# Reading a nanobody interface on a Fis-like protein

A methionine sits at the heart of this site, offering its flexible, nonpolar side chain alongside a tyrosine and a pair of alanines. It belongs to the target, a putative Fis-like DNA-binding protein from Betaproteobacteria. The binder is a 117-residue nanobody.

Target: MKTIPIAESVRANLQKYLDDLQGIPPTNLHAMLMAAVEKPLLEFVLERTGNNQSLASQWLGIHRNTLRKKMQEQDLLL

Starting nanobody: QVQLVESGGGLVQPGGSLRLSCAASRSIRGVIEAGWYRQAPGKERESVASHIIRSSTYYADSVKGRFTISRDNAKNTVYLQMNSLKPEDTAVYYCTTLRSLYSPLSWGQGTQVTVSS

In silico complex, binder last:
């Protein structure tokens, strides 16, 4: 099984995003990347905790209300 | 694969307003980025506005204070409200969405905005 260093993954996905912009300069890379990586983080922890938000918030090191807000924003609530 | 269809363009006098709509073929809930770009005749396509979910909104300096990007998840639609329009705003306007890092950036086909006396 092969793992990919996070730095390599970030570089590859950013290059793909730049390719999709077809030469137009990007304008919001920092915010875009942070939002884009947060979603799989939340999905991973929710999967491993059986959608237990209290336990997931403990794993993530954030307050439950904060987790719930992030889930709403990322379309991860029912 | 999401399809985007822009509408609301047209001919308007300087100082006027238009609201562009971008209807998406799939739910836009959770979309990471929604954006508007424009291309004037003889110029390169440029960013106009970009909204990142739960985060910052970018506006090009030339449109700040006049244009507002928004979205309505219930209607699967992204909007660009354009006020105080100038002849320099004449262009084809394109909407975009990015659902995730591993998804391609989606582009609409464009809608023409013409600001002229």
């Amino acid at each position: 099984m092969k793992t990919i260093p996070i730095a390599e993954s970030v570089r590859a996905n950013l290059q793909k995003y730049l390719d999709d912009l077809q030469g137009i300069p990007p304008t919001n890379l920092h915010a875009m990347l942070m939002a884009a990586v947060e979603k799989p983080l939340l999905e991973f922890v929710l999967e491993r905790t059986g959608n237990n938000q209290s336990l997931a918030s403990q794993w993530l090191g954030i307050h439950r209300n904060t987790l719930r807000k992030k889930m709403q924003e990322q379309d991860l609530l029912l | 694969q999401v399809q985007l269809v822009e509408s609301g363009g047209g001919l308007v006098q300087p100082g006027g307003s238009l609201r562009l709509s971008c209807a998406a073929s799939r739910s836009i809930r959770g979309v990471i980025e929604a954006g508007w770009y424009r291309q004037a005749p003889g110029k390169e396509r440029e960013s106009v506005a970009s909204h990142i979910i739960r985060s910052s909104t970018y506006y090009a300096d030339s449109v700040k204070g006049r244009f507002t990007i928004s979205r309505d998840n219930a209607k699967n639609t992204v909007y660009l409200q354009m006020n105080s329009l100038k002849p320099e705003d004449t262009a084809v306007y394109y909407c975009t969405t990015l659902r995730s890092l591993y998804s391609p950036l989606s582009w609409g086909q464009g809608t023409q905005v013409t600001v002229s006396s």

All structures and binding changes here are computational predictions, not experimental observations. Numbering is sequential along each chain and follows no antibody scheme. Each round mutates the current lead, the best nanobody so far, and mutations carry forward only where I say so.

## The tyrosine contact and CDR3

Round 1 is E33K in CDR1, replacing a glutamate that hydrogen-bonds to target Y17. Predicted binding goes down. No reliable pose emerges, so blaming the charge reversal is only a guess.

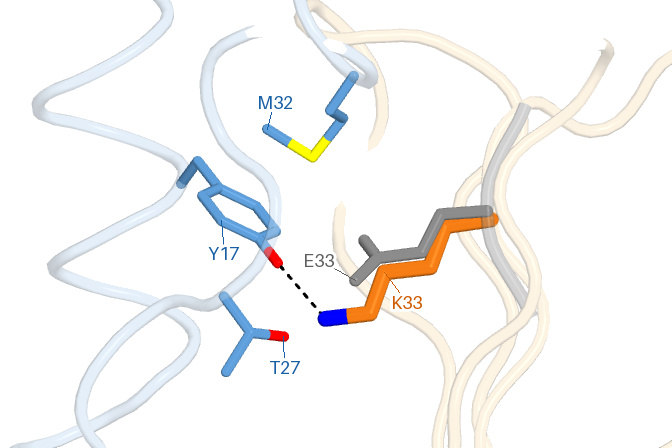
E33K near target Y17, T27 and M32, with the old side chain gray, the new one orange and target residues blue. Here and below, any dashes link polar atoms that lie close in one sampled model; the text follows the consensus of the predictions, so the two can differ.

Round 2 replaces the same glutamate through E33V and adds I53K in CDR2, where isoleucine grazes target A35 and E73. The pair seems unfavorable to modelled binding. The pose is again uncertain, and neither mutation can be singled out.

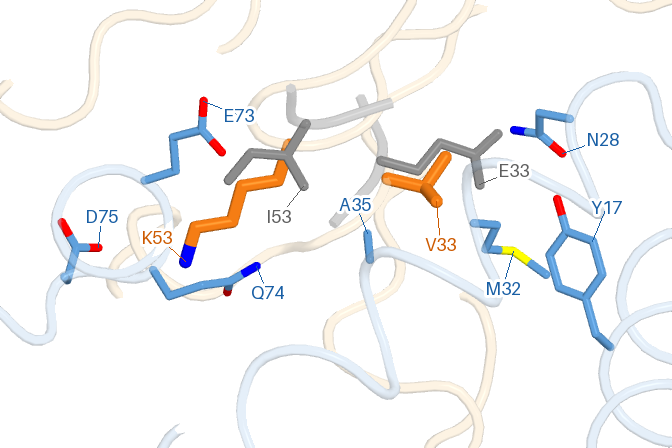
E33V and I53K with target Y17, M32, A35 and E73.

Round 3 combines Y58H, at a CDR2 tyrosine resting on target T27, with L101I, at a CDR3 leucine touching target N13, M32 and A36. The variant is predicted to bind about as tightly as the current lead. H58 still meets T27, while I101 loses only M32, suggesting that similar side chains can serve here.

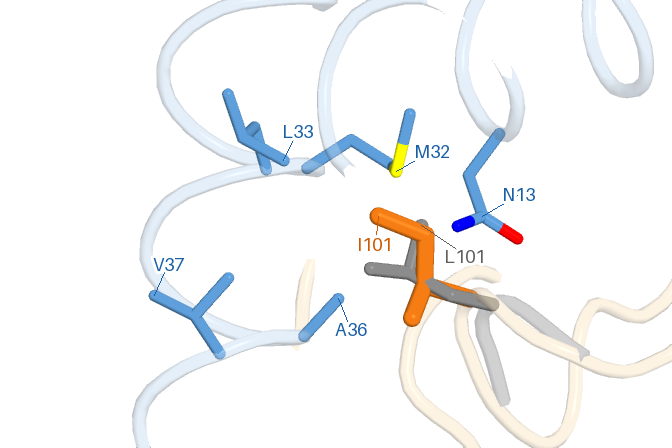
L101I among target N13, M32 and A36.

Round 4 tries P104S in CDR3, where proline brushes target K16 and D20. The computed effect is neutral. Serine hydrogen-bonds to K16, but an exposed bond may gain little over bonding to water.

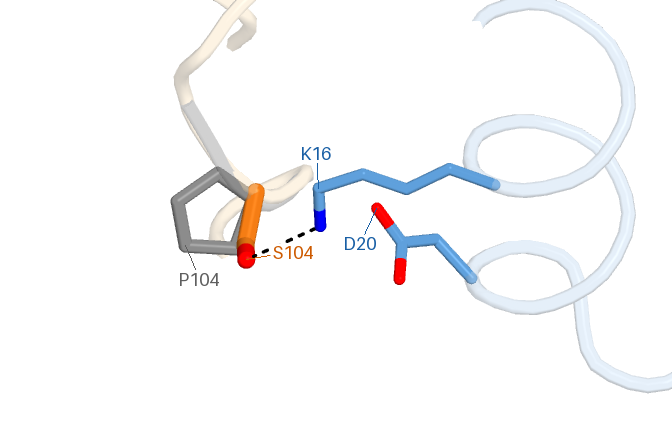
P104S beside target K16 and D20.

## CDR2 and the target's acidic residues

Round 5 brings R54K and T57Q to CDR2. R54 forms salt bridges with target E38 and E73, near the positive K70, while T57 has no lasting contact. Predicted binding goes up, and this becomes the current lead. K54 only grazes target Q72, and Q57 finds no steady partner. Relief from K70 repulsion is conceivable, but the contacts do not really explain the gain.

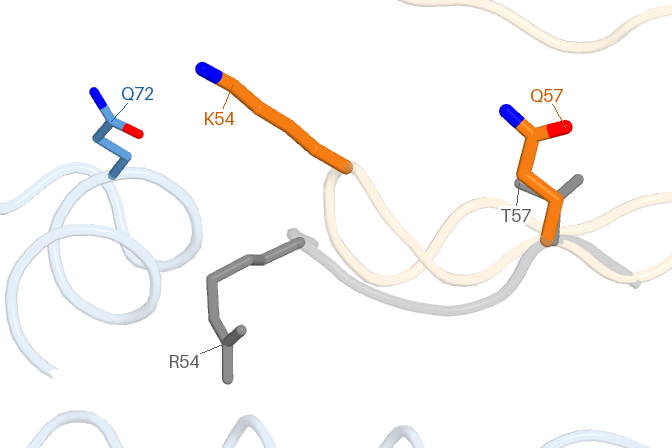
R54K and T57Q with target Q72, the old binder overlaid on the new pose.

Round 6 is L105K in CDR3, where leucine lies against target D20 and L21 and makes a backbone hydrogen bond to D20. It looks unfavorable to predicted binding. Lysine keeps the bond but loses the packing, so nonpolar bulk probably serves better here than a positive charge.

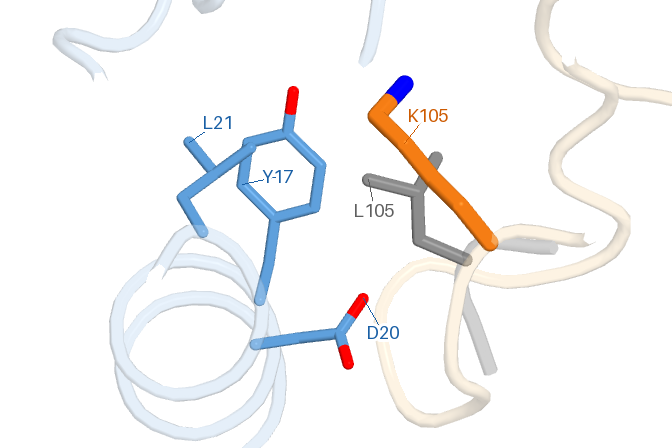
L105K near target Y17, D20 and L21.

Round 7 tests R29S, at a CDR1 arginine salt-bridged to target D75. The variant is expected to bind less tightly than the current lead. Serine still touches and hydrogen-bonds to D75, which suggests that arginine's charge or reach matters.

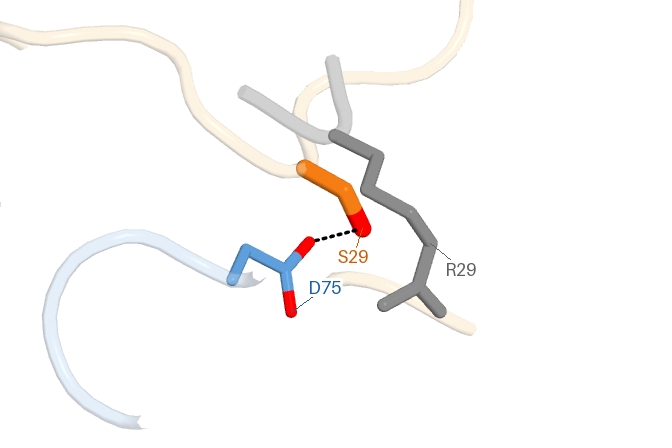
R29S beside target D75.

Round 8 pairs S55R in CDR2 with Y102H in CDR3. The serine skims target E73, and the tyrosine skims target N13 and K16. The modelled effect is favorable, and both mutations are kept. R55 bridges to target E38 and E73, as R54 once did, despite nearby K70, while H102 stays peripheral. The salt bridges are the likelier cause, though this round does not isolate them.

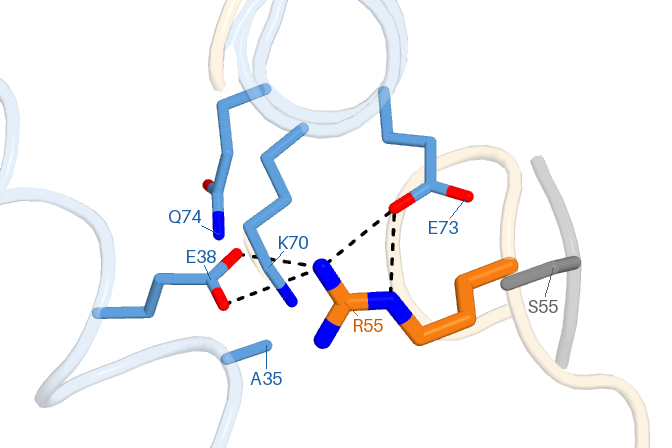
S55R among target E38, K70 and E73.

Round 9 is I53G, at an isoleucine now nestled against target A35, E73 and Q74. Computed binding drops. Glycine retains only a faint touch on A35, so lost packing and a looser loop are plausible causes.

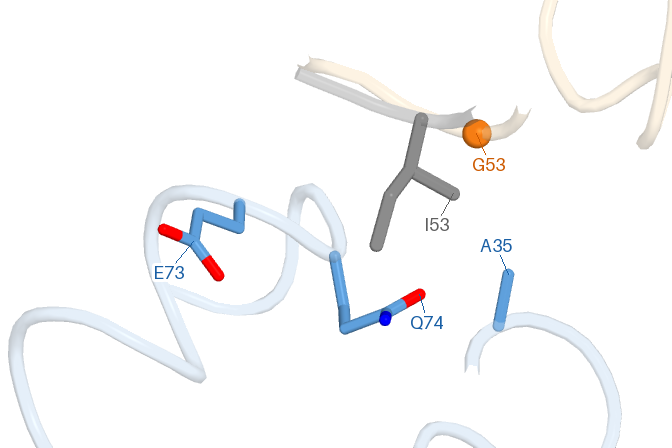
I53G with target A35, E73 and Q74.

Round 10 combines R29S and E33S. The arginine hydrogen-bonds to the target backbone at D75 and L77, and the glutamate to target Y17. Together the mutations appear strongly unfavorable to predicted binding. S29 scarcely reaches D75, and S33 only brushes target M32. Serine is probably too short to maintain these CDR1 contacts.

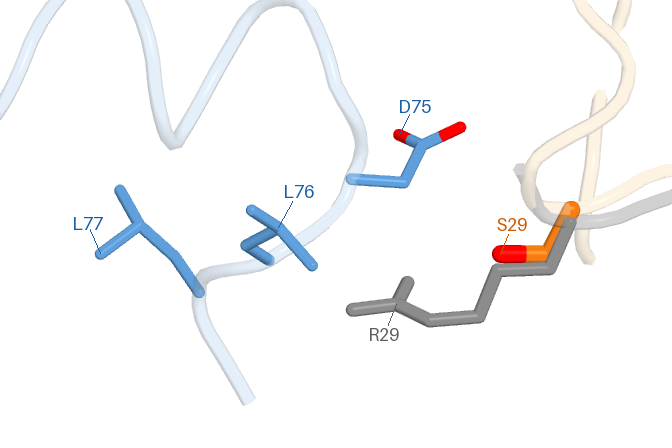
R29S near target D75, L76 and L77.

## Around the target's methionine

Round 11 tries I52M in CDR2, where isoleucine sits against target N28, A31 and M32. The variant is modelled as binding less tightly than the current lead. Methionine touches the same residues, but binder I32 loses target A36 and other CDR1 contacts shift, perhaps because the longer side chain alters the fit.

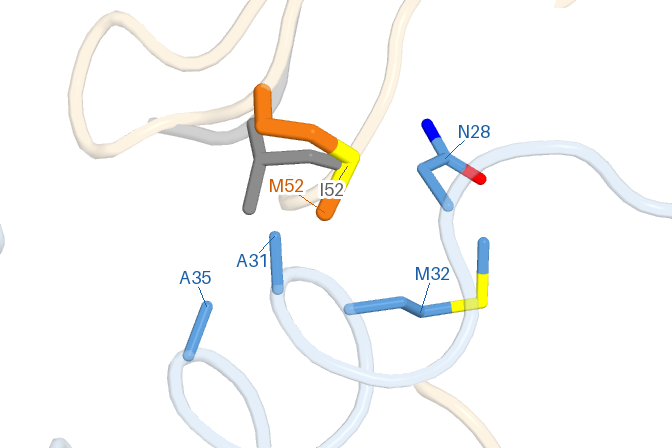
I52M against target N28, A31 and M32.

Round 12 is I32L in CDR1, at an isoleucine covering target A35 and A36. The predicted effect is favorable, and L32 joins the current lead. Leucine keeps the alanines and also reaches target M32, so branching farther from the backbone seems to suit this surface. Binder E33 loses its hydrogen bond to target Y17, which is apparently dispensable in this design.

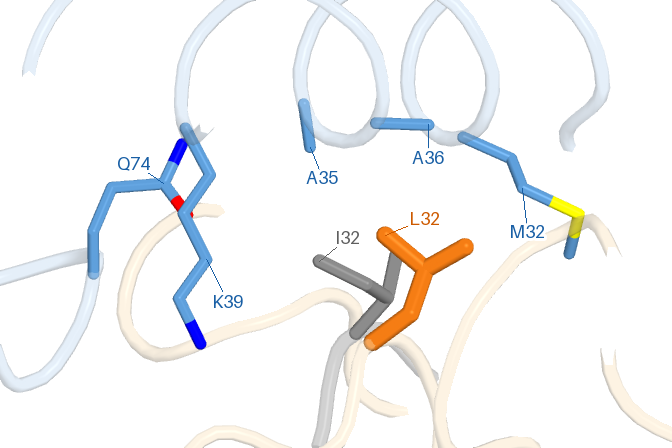
I32L against target M32, A35 and A36.

Round 13 tests L101N. The leucine contacts target N13, L14, M32 and A36, with a backbone hydrogen bond to K16. Predicted binding falls sharply. Asparagine holds no stable contact. Since isoleucine is tolerated in round 3, the position probably needs hydrophobic bulk.

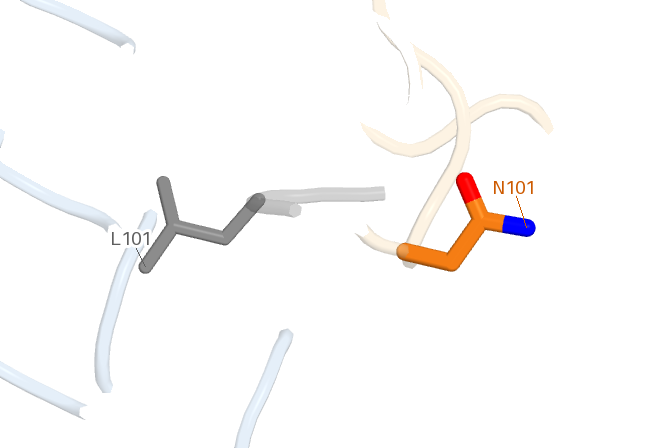
L101N, with the old binder overlaid on the new pose and no target residue near enough to draw.

Round 14 combines L32Y, at the leucine on target M32, A35 and A36, with H102M, at a histidine that now has a backbone hydrogen bond to target N13. The pair looks very unfavorable to computed binding. Y32 loses M32, and M102 loses the bond. The ring may be too bulky, but the blame cannot be divided.

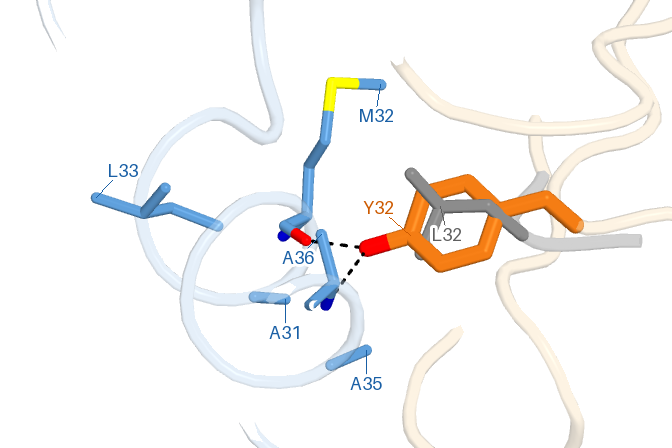
L32Y near target M32, A35 and A36.

Round 15 is L98F in CDR3, where leucine touches target Y17 and M32. The complex is predicted to be less tight than with the current lead. Phenylalanine keeps those partners, but binder L101 loses target L14 and its bond to K16, as though the ring displaces the loop.

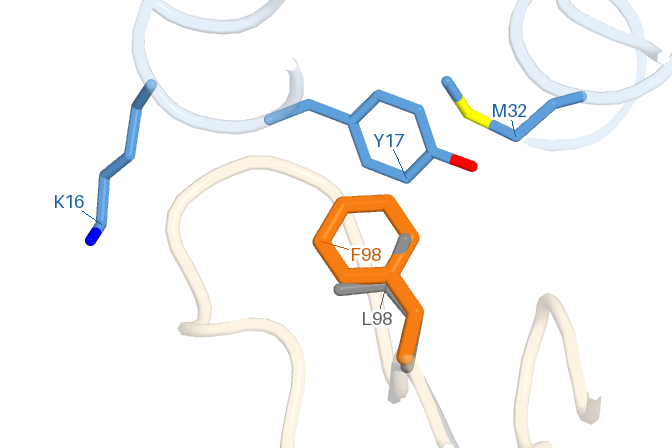
L98F with target K16, Y17 and M32.

## The flanks of the site

Round 16 tries R55N, at the arginine paired with target E38 and E73. The modelled effect is detrimental. Asparagine merely skims E73, supporting the idea that a long, positive side chain suits this acidic patch.

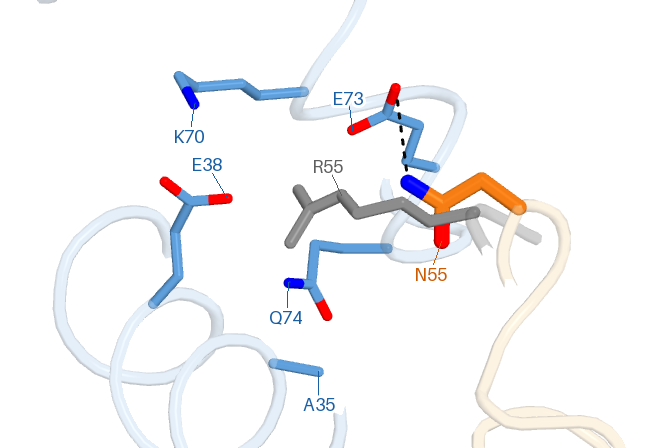
R55N among target E38, K70 and E73.

Round 17 pairs K54P with H102D. By now K54 has a backbone-to-backbone hydrogen bond with target E73 and a salt bridge to target D75, while H102 bonds to target N13. Predicted binding goes down. Proline still touches E73, but those polar links vanish, along with the packing of binder I53. Proline's rigid ring and lack of charge could account for this.

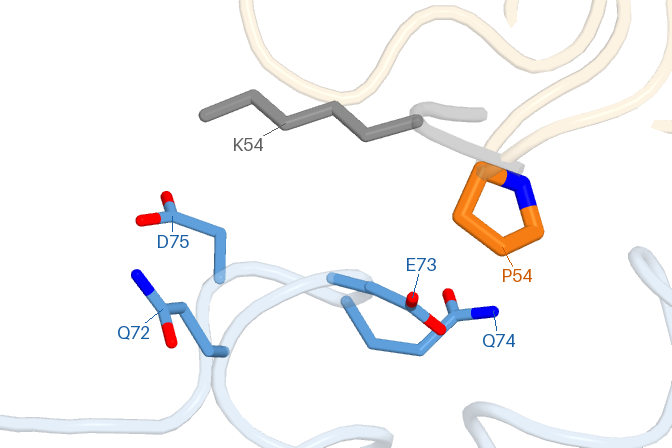
K54P beside target E73 and D75.

Round 18 tests H102D alone, at the same histidine bonded to target N13. It seems inconsequential for predicted binding. Aspartate loses the bond and only brushes target N13 and K16, which points to K54P as the liability in round 17.

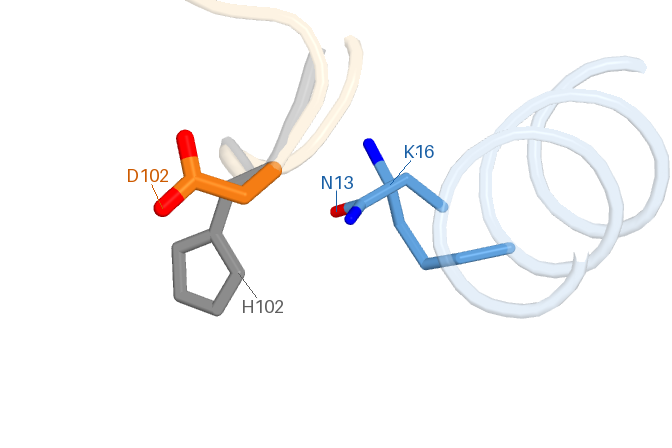
H102D near target N13 and K16.

Round 19 combines L32D, at the leucine on target M32, A35 and A36, with L105I, at the leucine touching and backbone-bonded to target D20. The variant is expected to bind far less tightly than the current lead. D32 hardly reaches A36, while I105 loses the bond but contacts target Y17, D20 and L21. A charge facing a nonpolar patch is the likelier problem, though neither mutation is tested alone.

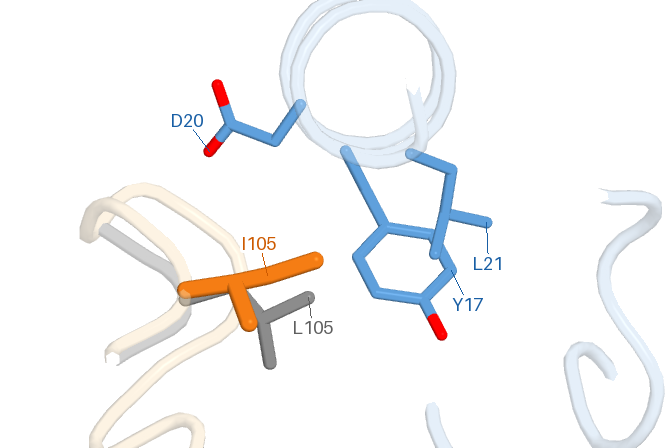
L105I with target Y17, D20 and L21.

## The whole interface

The best design is the lead from round 12, carrying I32L, R54K, S55R, T57Q and Y102H. It is predicted to bind far better than the start, with a confidently modelled interface.

Final nanobody: QVQLVESGGGLVQPGGSLRLSCAASRSIRGVLEAGWYRQAPGKERESVASHIIKRSQYYADSVKGRFTISRDNAKNTVYLQMNSLKPEDTAVYYCTTLRSLHSPLSWGQGTQVTVSS

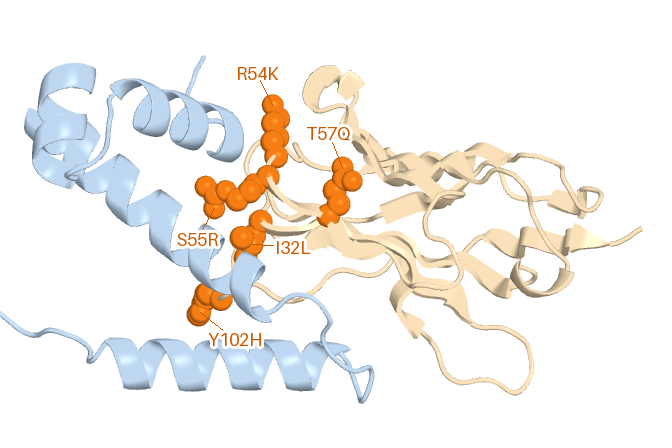
The final complex, with the target pale blue, the binder pale orange and side chains changed from the start as orange spheres.

The predictions favor medium-sized aliphatic side chains around target M32: leucine at binder positions 32, 98 and 101, and isoleucine at 52. Binder I53 extends the packing to target A35, while L105 and the untested framework residues Y37, R45 and W107 cover target D20, L21 and I24.

Facing target E38, E73 and D75, they favor long, positive side chains, supplied by binder R29, K54 and R55. Glutamate is the safest choice at binder position 33, since every variant replacing it fares worse, though the reason is unclear. Positions 58, 102 and 104 look more forgiving.

The predictions argue against polar or charged replacements for the interface leucines, aromatic rings at 32 or 98, methionine at 52, glycine at 53, proline at 54, and short neutral side chains at 29 or 55. The warnings for 32 and 54 rest on paired mutations, so hold them more loosely.